# Side-chain replacements in a minibinder for a phage MuF domain

Target, a phage MuF C-terminal domain-containing protein from Pseudomonadota: MRAEELTLELVEWVRDAGMAGEIPKERLRGYVSIGRFSPEMLAILQCNDLELRTTIAVLEKMLFDHAISPKHLYGLNGLICQPEKVFKSKTRPETSVVVMTIETLRELPIVVPIELNKTMAVGKAPVHWVSSAYAKDEPEALIRWEKEGLLLWKHR

Starting binder, 63 residues: SKERERIMKKASDLLERFARGGGSREEAEEVQRELYKLQKETDDPDAESYIMLLYRALTKALQ

Predicted starting complex, target first:
Amino acid sequence: MRAEELTLELVEWVRDAGMAGEIPKERLRGYVSIGRFSPEMLAILQCNDLELRTTIAVLEKMLFDHAISPKHLYGLNGLICQPEKVFKSKTRPETSVVVMTIETLRELPIVVPIELNKTMAVGKAPVHWVSSAYAKDEPEALIRWEKEGLLLWKHR
Amino acid sequence: SKERERIMKKASDLLERFARGGGSREEAEEVQRELYKLQKETDDPDAESYIMLLYRALTKALQ
């Protein structure tokens, strides 16, 4: 199944249909192409140039559970590619990173966990998998991640 | 910004109307529709997010 592109129209539809409780179950599993890392982000991460991918279900979660703004969701590739800091994932440090974006939301840092080089099912081209985005309400956790040696890169 | 603050205050006033109106499902759903319209009036991410938080609070109150 090919991913549909993340557009303003898609974000607005997810918001509208989600508010009405009308997103079909099969549609929730649909893939969404967020974009690709910029050359600068590829250099930061030292990773393959692959599609950033998520699902309609994850978009709905970001909007309704995490209150990510529609504007930030529509521009998610841009947010990801303007990091303030990048961390290794504490739980999966060899495969996953957490991007802290230079933008904030309600004065909180926005963080985006990404599983790099994730093998999908049959059809098998790997992707960079975006599983969430949220405003981090405990910023001391980010300081703790630095002290634990998880910081990979920071903006000067 | 003053526009962000204005939109967020309008959103808070809508939730206050729900509280004063007795808290029925019909009133909550009407406030949610007004919050949706208000969200379309701004592209400021903080205001959009605040409106979604209030929308979510109304949804939880109806469970």

The site combines target helix residues, including Asp16, Met19, Phe64 and Pro70, with loop residues Ala67, Ser69, Leu105 and Arg106. The binder meets it mainly through its third helix, with Tyr36 reaching in from the second. All structures and binding effects here are computed, not measured. Each step modifies the incumbent, the best design so far, and is compared with it.

## Step 1: Ser49 to Lys

Binder Ser49, in the third helix, hydrogen-bonds to the target's Arg106 and Ala67 backbone and rests against Leu105. With lysine, the design scores far below the incumbent. No reliable pose emerges, perhaps because a long side chain cannot fit here.

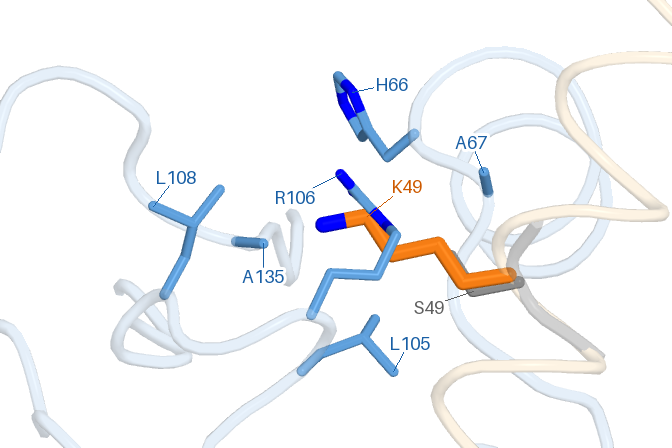
Ser49 to Lys, overlaid on the earlier pose near Ala67, Leu105 and Arg106, with the old side chain gray, the new one orange and target residues blue. Only one of the repeated predictions is pictured each time, with dashes for its possible hydrogen bonds; some don't hold up in repeat predictions, and the text doesn't count them.

## Step 2: Glu48 to Tyr and Ser49 to Asp

Binder Glu48 lies against target Ser69 and Pro70 and hydrogen-bonds to the Lys71 backbone. Replacing it together with Ser49 ranks far lower. The binder cannot be placed with confidence, and either replacement could be responsible.

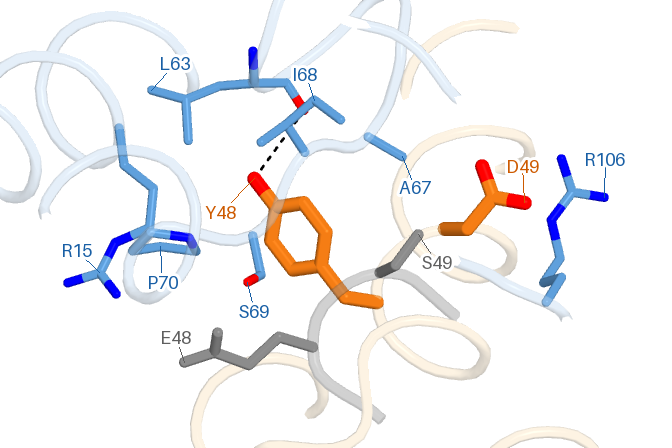
Glu48 to Tyr and Ser49 to Asp, near target Ala67, Ser69, Pro70 and Arg106.

## Step 3: Asp43 to Val and Leu53 to Ser

Asp43, in a binder loop, grazes target Lys71, while Leu53, in the third helix, contacts target Ala67 and Arg106. The pair is predicted to be very harmful. The pose becomes uncertain; losing leucine's nonpolar surface is a plausible but unisolated cause.

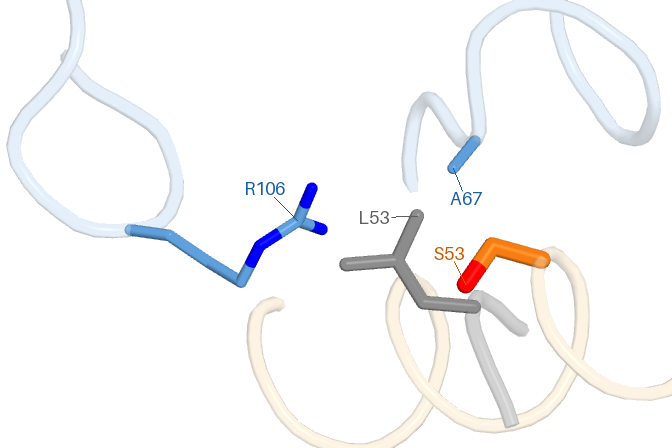
Leu53 to Ser, near target Ala67 and Arg106.

## Step 4: Asp43 to Ile

This time binder Asp43, at the fringe of the interface, changes alone. The score is essentially unchanged, and the incumbent stays. Isoleucine also just brushes target Lys71, suggesting that this position matters little and that Ser53 was the likelier problem in step 3.

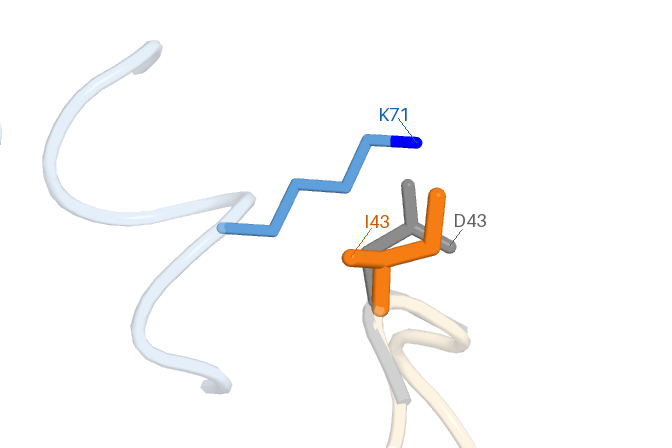
Asp43 to Ile, beside target Lys71.

## Step 5: Ser49 to Ala

Alanine removes the hydroxyl from binder Ser49, which bonds to target Ala67 and Arg106. The replacement is predicted to be harmless but is not adopted. Ala49 rests on Ala67; binder Met52 gains target Arg15 and Leu63, while binder Glu48 loses Ser69 and Lys71. Small size may matter more here than hydrogen bonding.

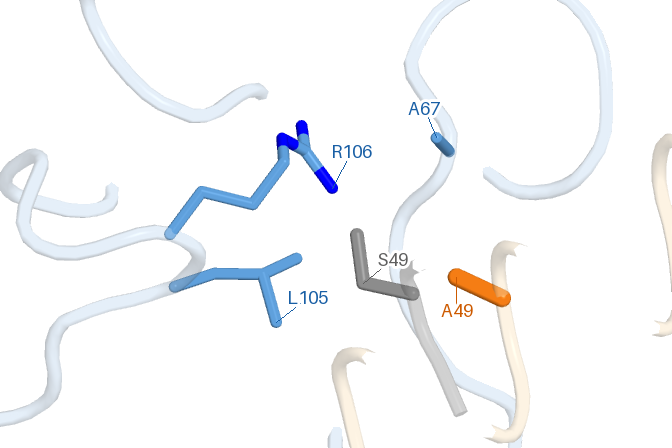
Ser49 to Ala, near target Ala67, Leu105 and Arg106.

## Step 6: Pro45 to Ile

Binder Pro45 sits against target Lys71 and His72. The isoleucine variant is inferior by the score. It keeps both contacts and adds Ser69, so contacts do not explain the decline. Proline may suit the start of this helix better.

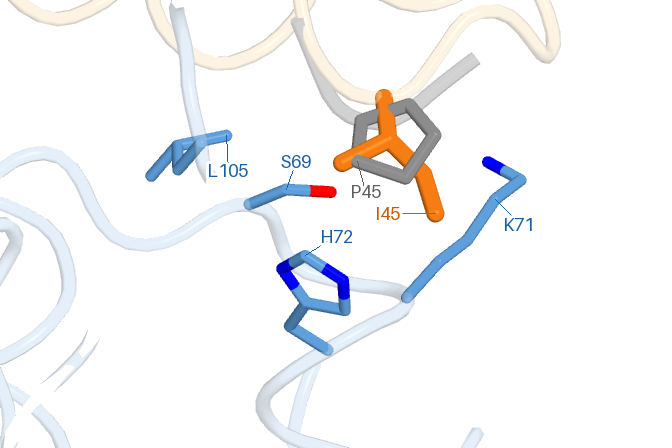
Pro45 to Ile, near target Ser69, Lys71 and His72.

## Step 7: Glu48 to Asp

Aspartate shortens binder Glu48, which spans target Ser69 to Lys71, while preserving its charge. The design ranks lower. Asp48 still touches Pro70 but hydrogen-bonds to Ser69 instead of Lys71, and binder Pro45 also loses Lys71. Aspartate's smaller nonpolar surface and poorer helix propensity may contribute.

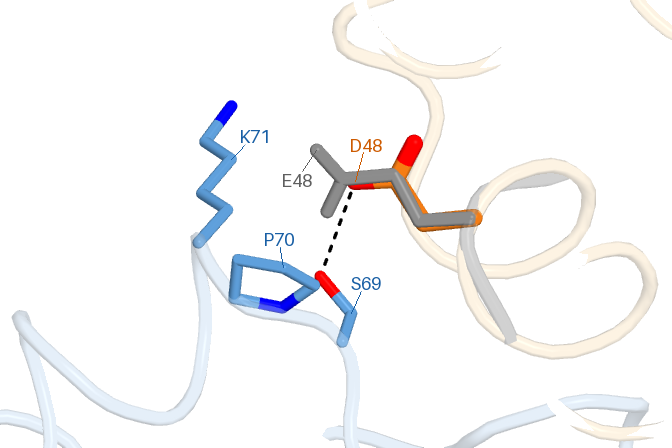
Glu48 to Asp, beside target Ser69, Pro70 and Lys71.

## Step 8: Ser49 to Glu

Glutamate puts a negative charge where binder Ser49 meets target Ala67, Leu105 and Arg106. It scores far below the incumbent, with no dependable pose. Since lysine fares similarly and alanine is tolerated, the likely obstacle is bulk or the burial of either charge.

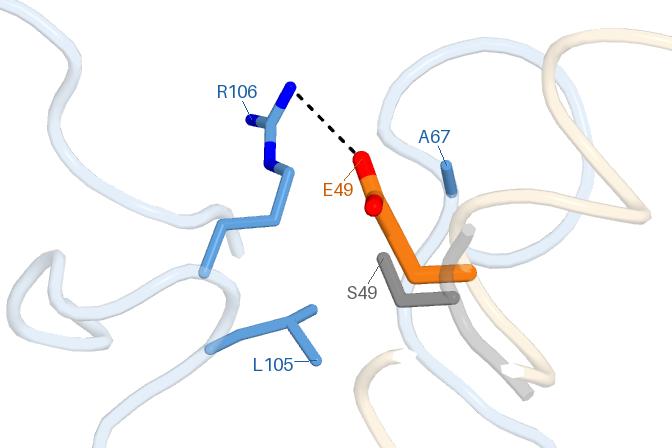
Ser49 to Glu, near target Ala67, Leu105 and Arg106.

## Step 9: Leu53 to Asp

Binder Leu53, lying against target Ala67 and Arg106, becomes acidic. This is predicted to be harmful. Asp53 forms a salt bridge with Arg106, but the Ala67 contact disappears, as does binder Ser49's hydrogen bond to Arg106. The charge pair apparently does not repay those losses.

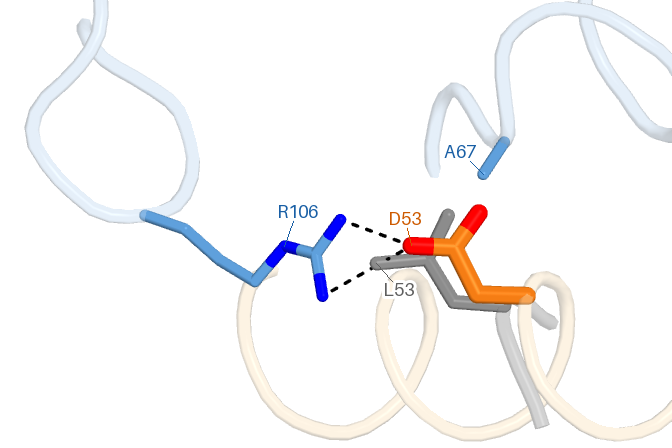
Leu53 to Asp, near target Ala67 and Arg106.

## Step 10: Leu53 to Lys and Arg56 to Asn

Binder Leu53 changes alongside Arg56, which lies a turn further along, touching target Asp65 and hydrogen-bonding to its backbone. The combination ranks lower. Asn56 contacts Phe64 and bonds to its backbone, while Lys53 brings positive charge close to Arg106. Repulsion is a reasonable suspect, though the effects are not separated.

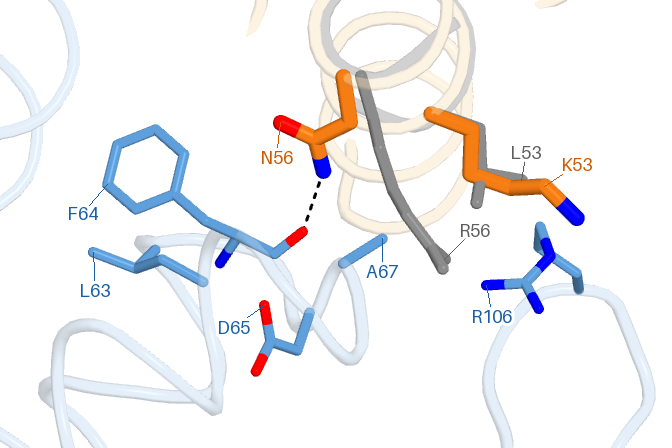
Leu53 to Lys and Arg56 to Asn, near target Phe64, Asp65, Ala67 and Arg106.

## Step 11: Arg56 to Gln

Binder Arg56, the partner of target Asp65, is now replaced alone. Glutamine scores above the incumbent and is carried forward. It lies against Phe64 and hydrogen-bonds to that backbone, which a shorter, neutral side chain may do more comfortably. Asn56 makes the same contacts, adding to the suspicion of Lys53 in step 10.

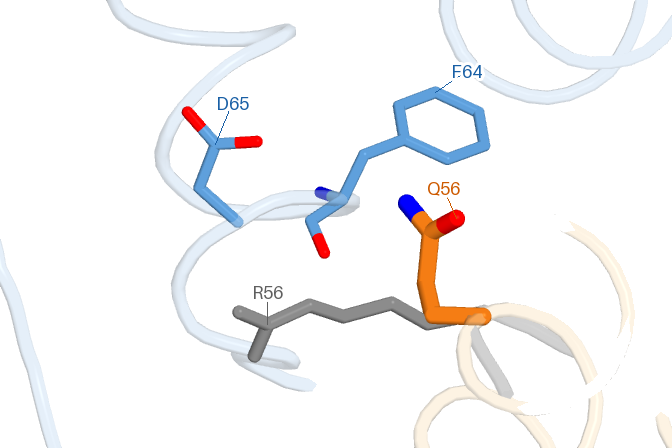
Arg56 to Gln, beside target Phe64 and Asp65.

## Step 12: Lys40 to Glu and Glu48 to Val

Lys40, in the binder's second helix, sits near the like-charged target Arg15; binder Glu48 contacts Ser69, Pro70 and Lys71. The double replacement is superior by the score and becomes the incumbent.

The pose shifts, leaving Val48 against Pro70 and Glu40 without a stable partner. Binder Met52 gains Arg15 and Leu63, binder Asp46 trades its backbone hydrogen bond with Arg106 for a salt bridge, and binder Ser49 leaves Leu105. Reduced repulsion and nonpolar packing could both contribute.

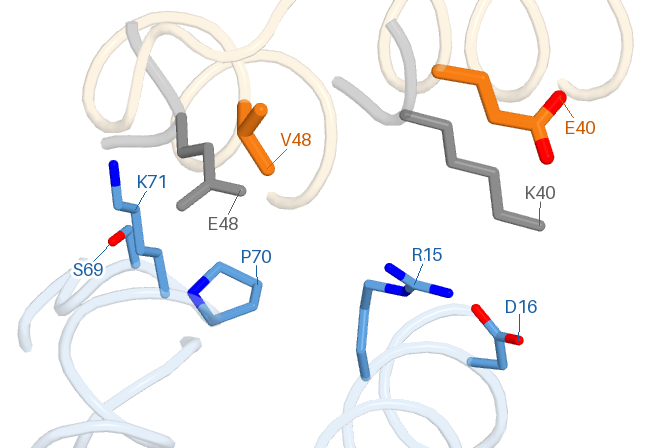
Lys40 to Glu and Glu48 to Val, near target Arg15, Ser69, Pro70 and Lys71.

## Step 13: Asp46 to Ser and Leu53 to Trp

In the new incumbent, binder Asp46 pairs with target Arg106, and binder Leu53 touches Phe64. Replacing both ranks lower. Ser46 still contacts Arg106 but cannot form the salt bridge, and Trp53 finds no lasting contact. Either loss might account for the drop.

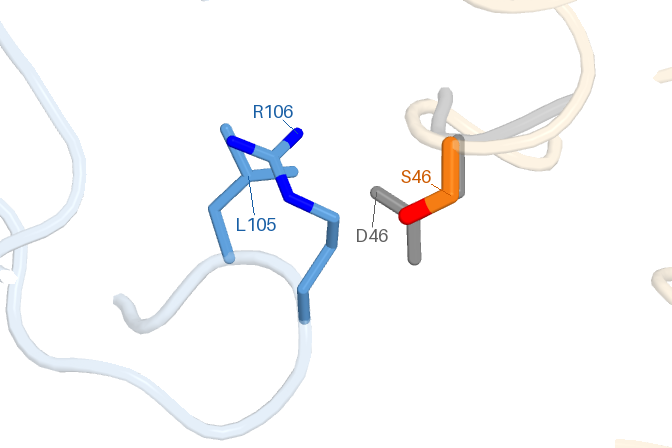
Asp46 to Ser, near target Leu105 and Arg106.

## Step 14: Gln39 to Tyr

Binder Gln39, in the second helix, only skims target Arg15. The tyrosine variant is far inferior by the score. Its ring contacts Arg15, Met19 and Phe64, but the binder adopts a different pose, suggesting that the earlier arrangement cannot accommodate it.

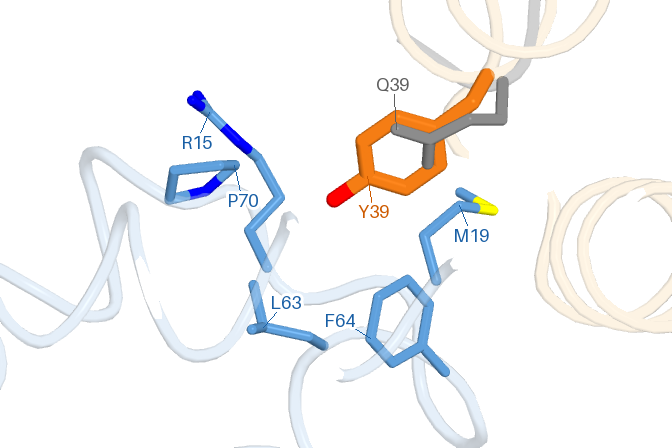
Gln39 to Tyr, with the old binder overlaid on the new pose near target Arg15, Met19 and Phe64.

## Step 15: Gln39 to Leu

Leucine takes the place of the same binder glutamine at the edge of target Arg15. It is predicted to be helpful and is retained. Leu39 nestles against Arg15 and Met19, probably supplying nonpolar contact without tyrosine's disruptive bulk.

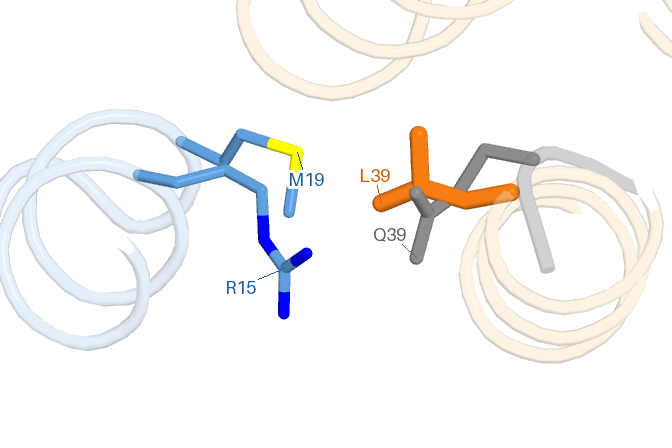
Gln39 to Leu, beside target Arg15 and Met19.

## Step 16: Glu40 to Lys and Asp46 to Ser

Binder Glu40, which has no regular partner, reverts to lysine, and Asp46, resting on target Arg106, becomes serine. The result scores far below the incumbent. Ser46 bonds to the Arg106 backbone, but Lys40 again approaches Arg15 and the pose shifts. Binder Tyr36 and Leu39 lose Arg15, and Val48 moves from Pro70 to Ser69. This fits renewed repulsion, although Ser46 may share responsibility.

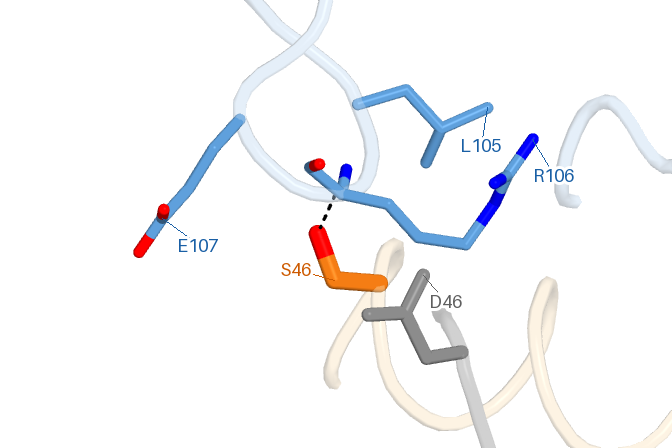
Asp46 to Ser, near target Leu105, Arg106 and Glu107.

## Step 17: Asp46 to Glu and Leu53 to Ala

Binder Asp46 contacts target Arg106, and binder Leu53 contacts Phe64. With both replaced, the design ranks about level with the incumbent, which stays. Glu46 keeps the charge and the Arg106 contact, while Ala53 has no consistent partner. Leucine's packing therefore seems dispensable in this setting.

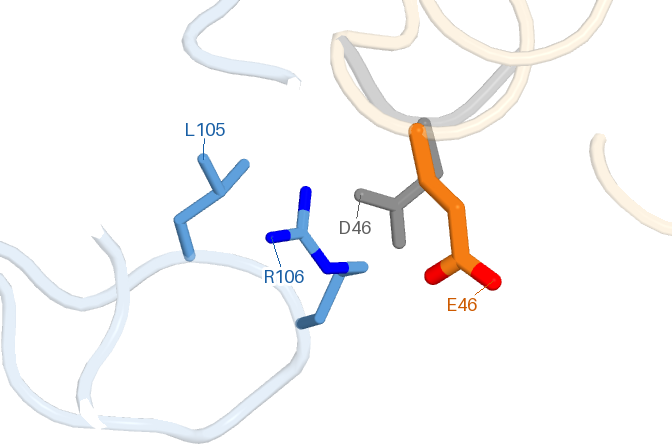
Asp46 to Glu, near target Leu105 and Arg106.

## The final design and the target's preferences

The best design, from step 15, carries Leu39, Glu40, Val48 and Gln56. It ranks far above the start and has a confidently predicted interface.

Final binder: SKERERIMKKASDLLERFARGGGSREEAEEVQRELYKLLEETDDPDAVSYIMLLYQALTKALQ

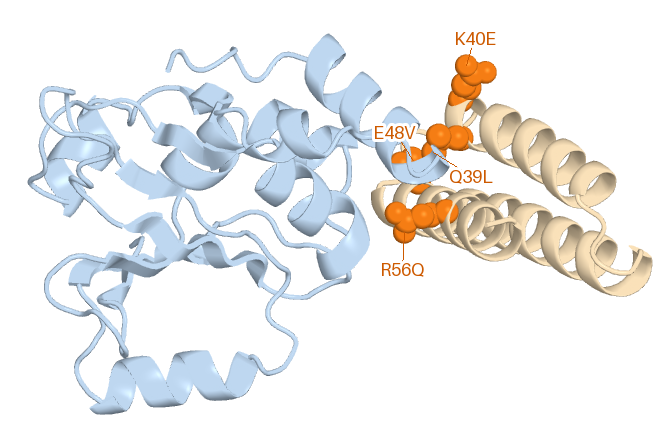
The final complex, with the target pale blue, the binder pale orange and side chains that differ from the start as orange spheres.

The predictions favor nonpolar packing around target Met19, Phe64 and Pro70, bordered by hydrogen bonds. Binder Met52 touches all three, Tyr55 rests on Met19, and Tyr36 bonds to Arg15 and Asp16; these binder positions are never varied, so their importance is inferred from contacts. Position 39 favors leucine over tyrosine, and position 49 a small, neutral serine or alanine. Position 56 favors glutamine, which in the final model lies against Met19 and Phe64 and bonds to the Gly18 backbone. Proline is preferred to isoleucine at 45.

Paired replacements give less certain support for valine at 48, acidic residues at 40 and 46, and leucine or alanine at 53. The predictions argue against long, charged side chains at 49, aspartate at 48 or 53, and probably positive charges facing target Arg15 or Arg106.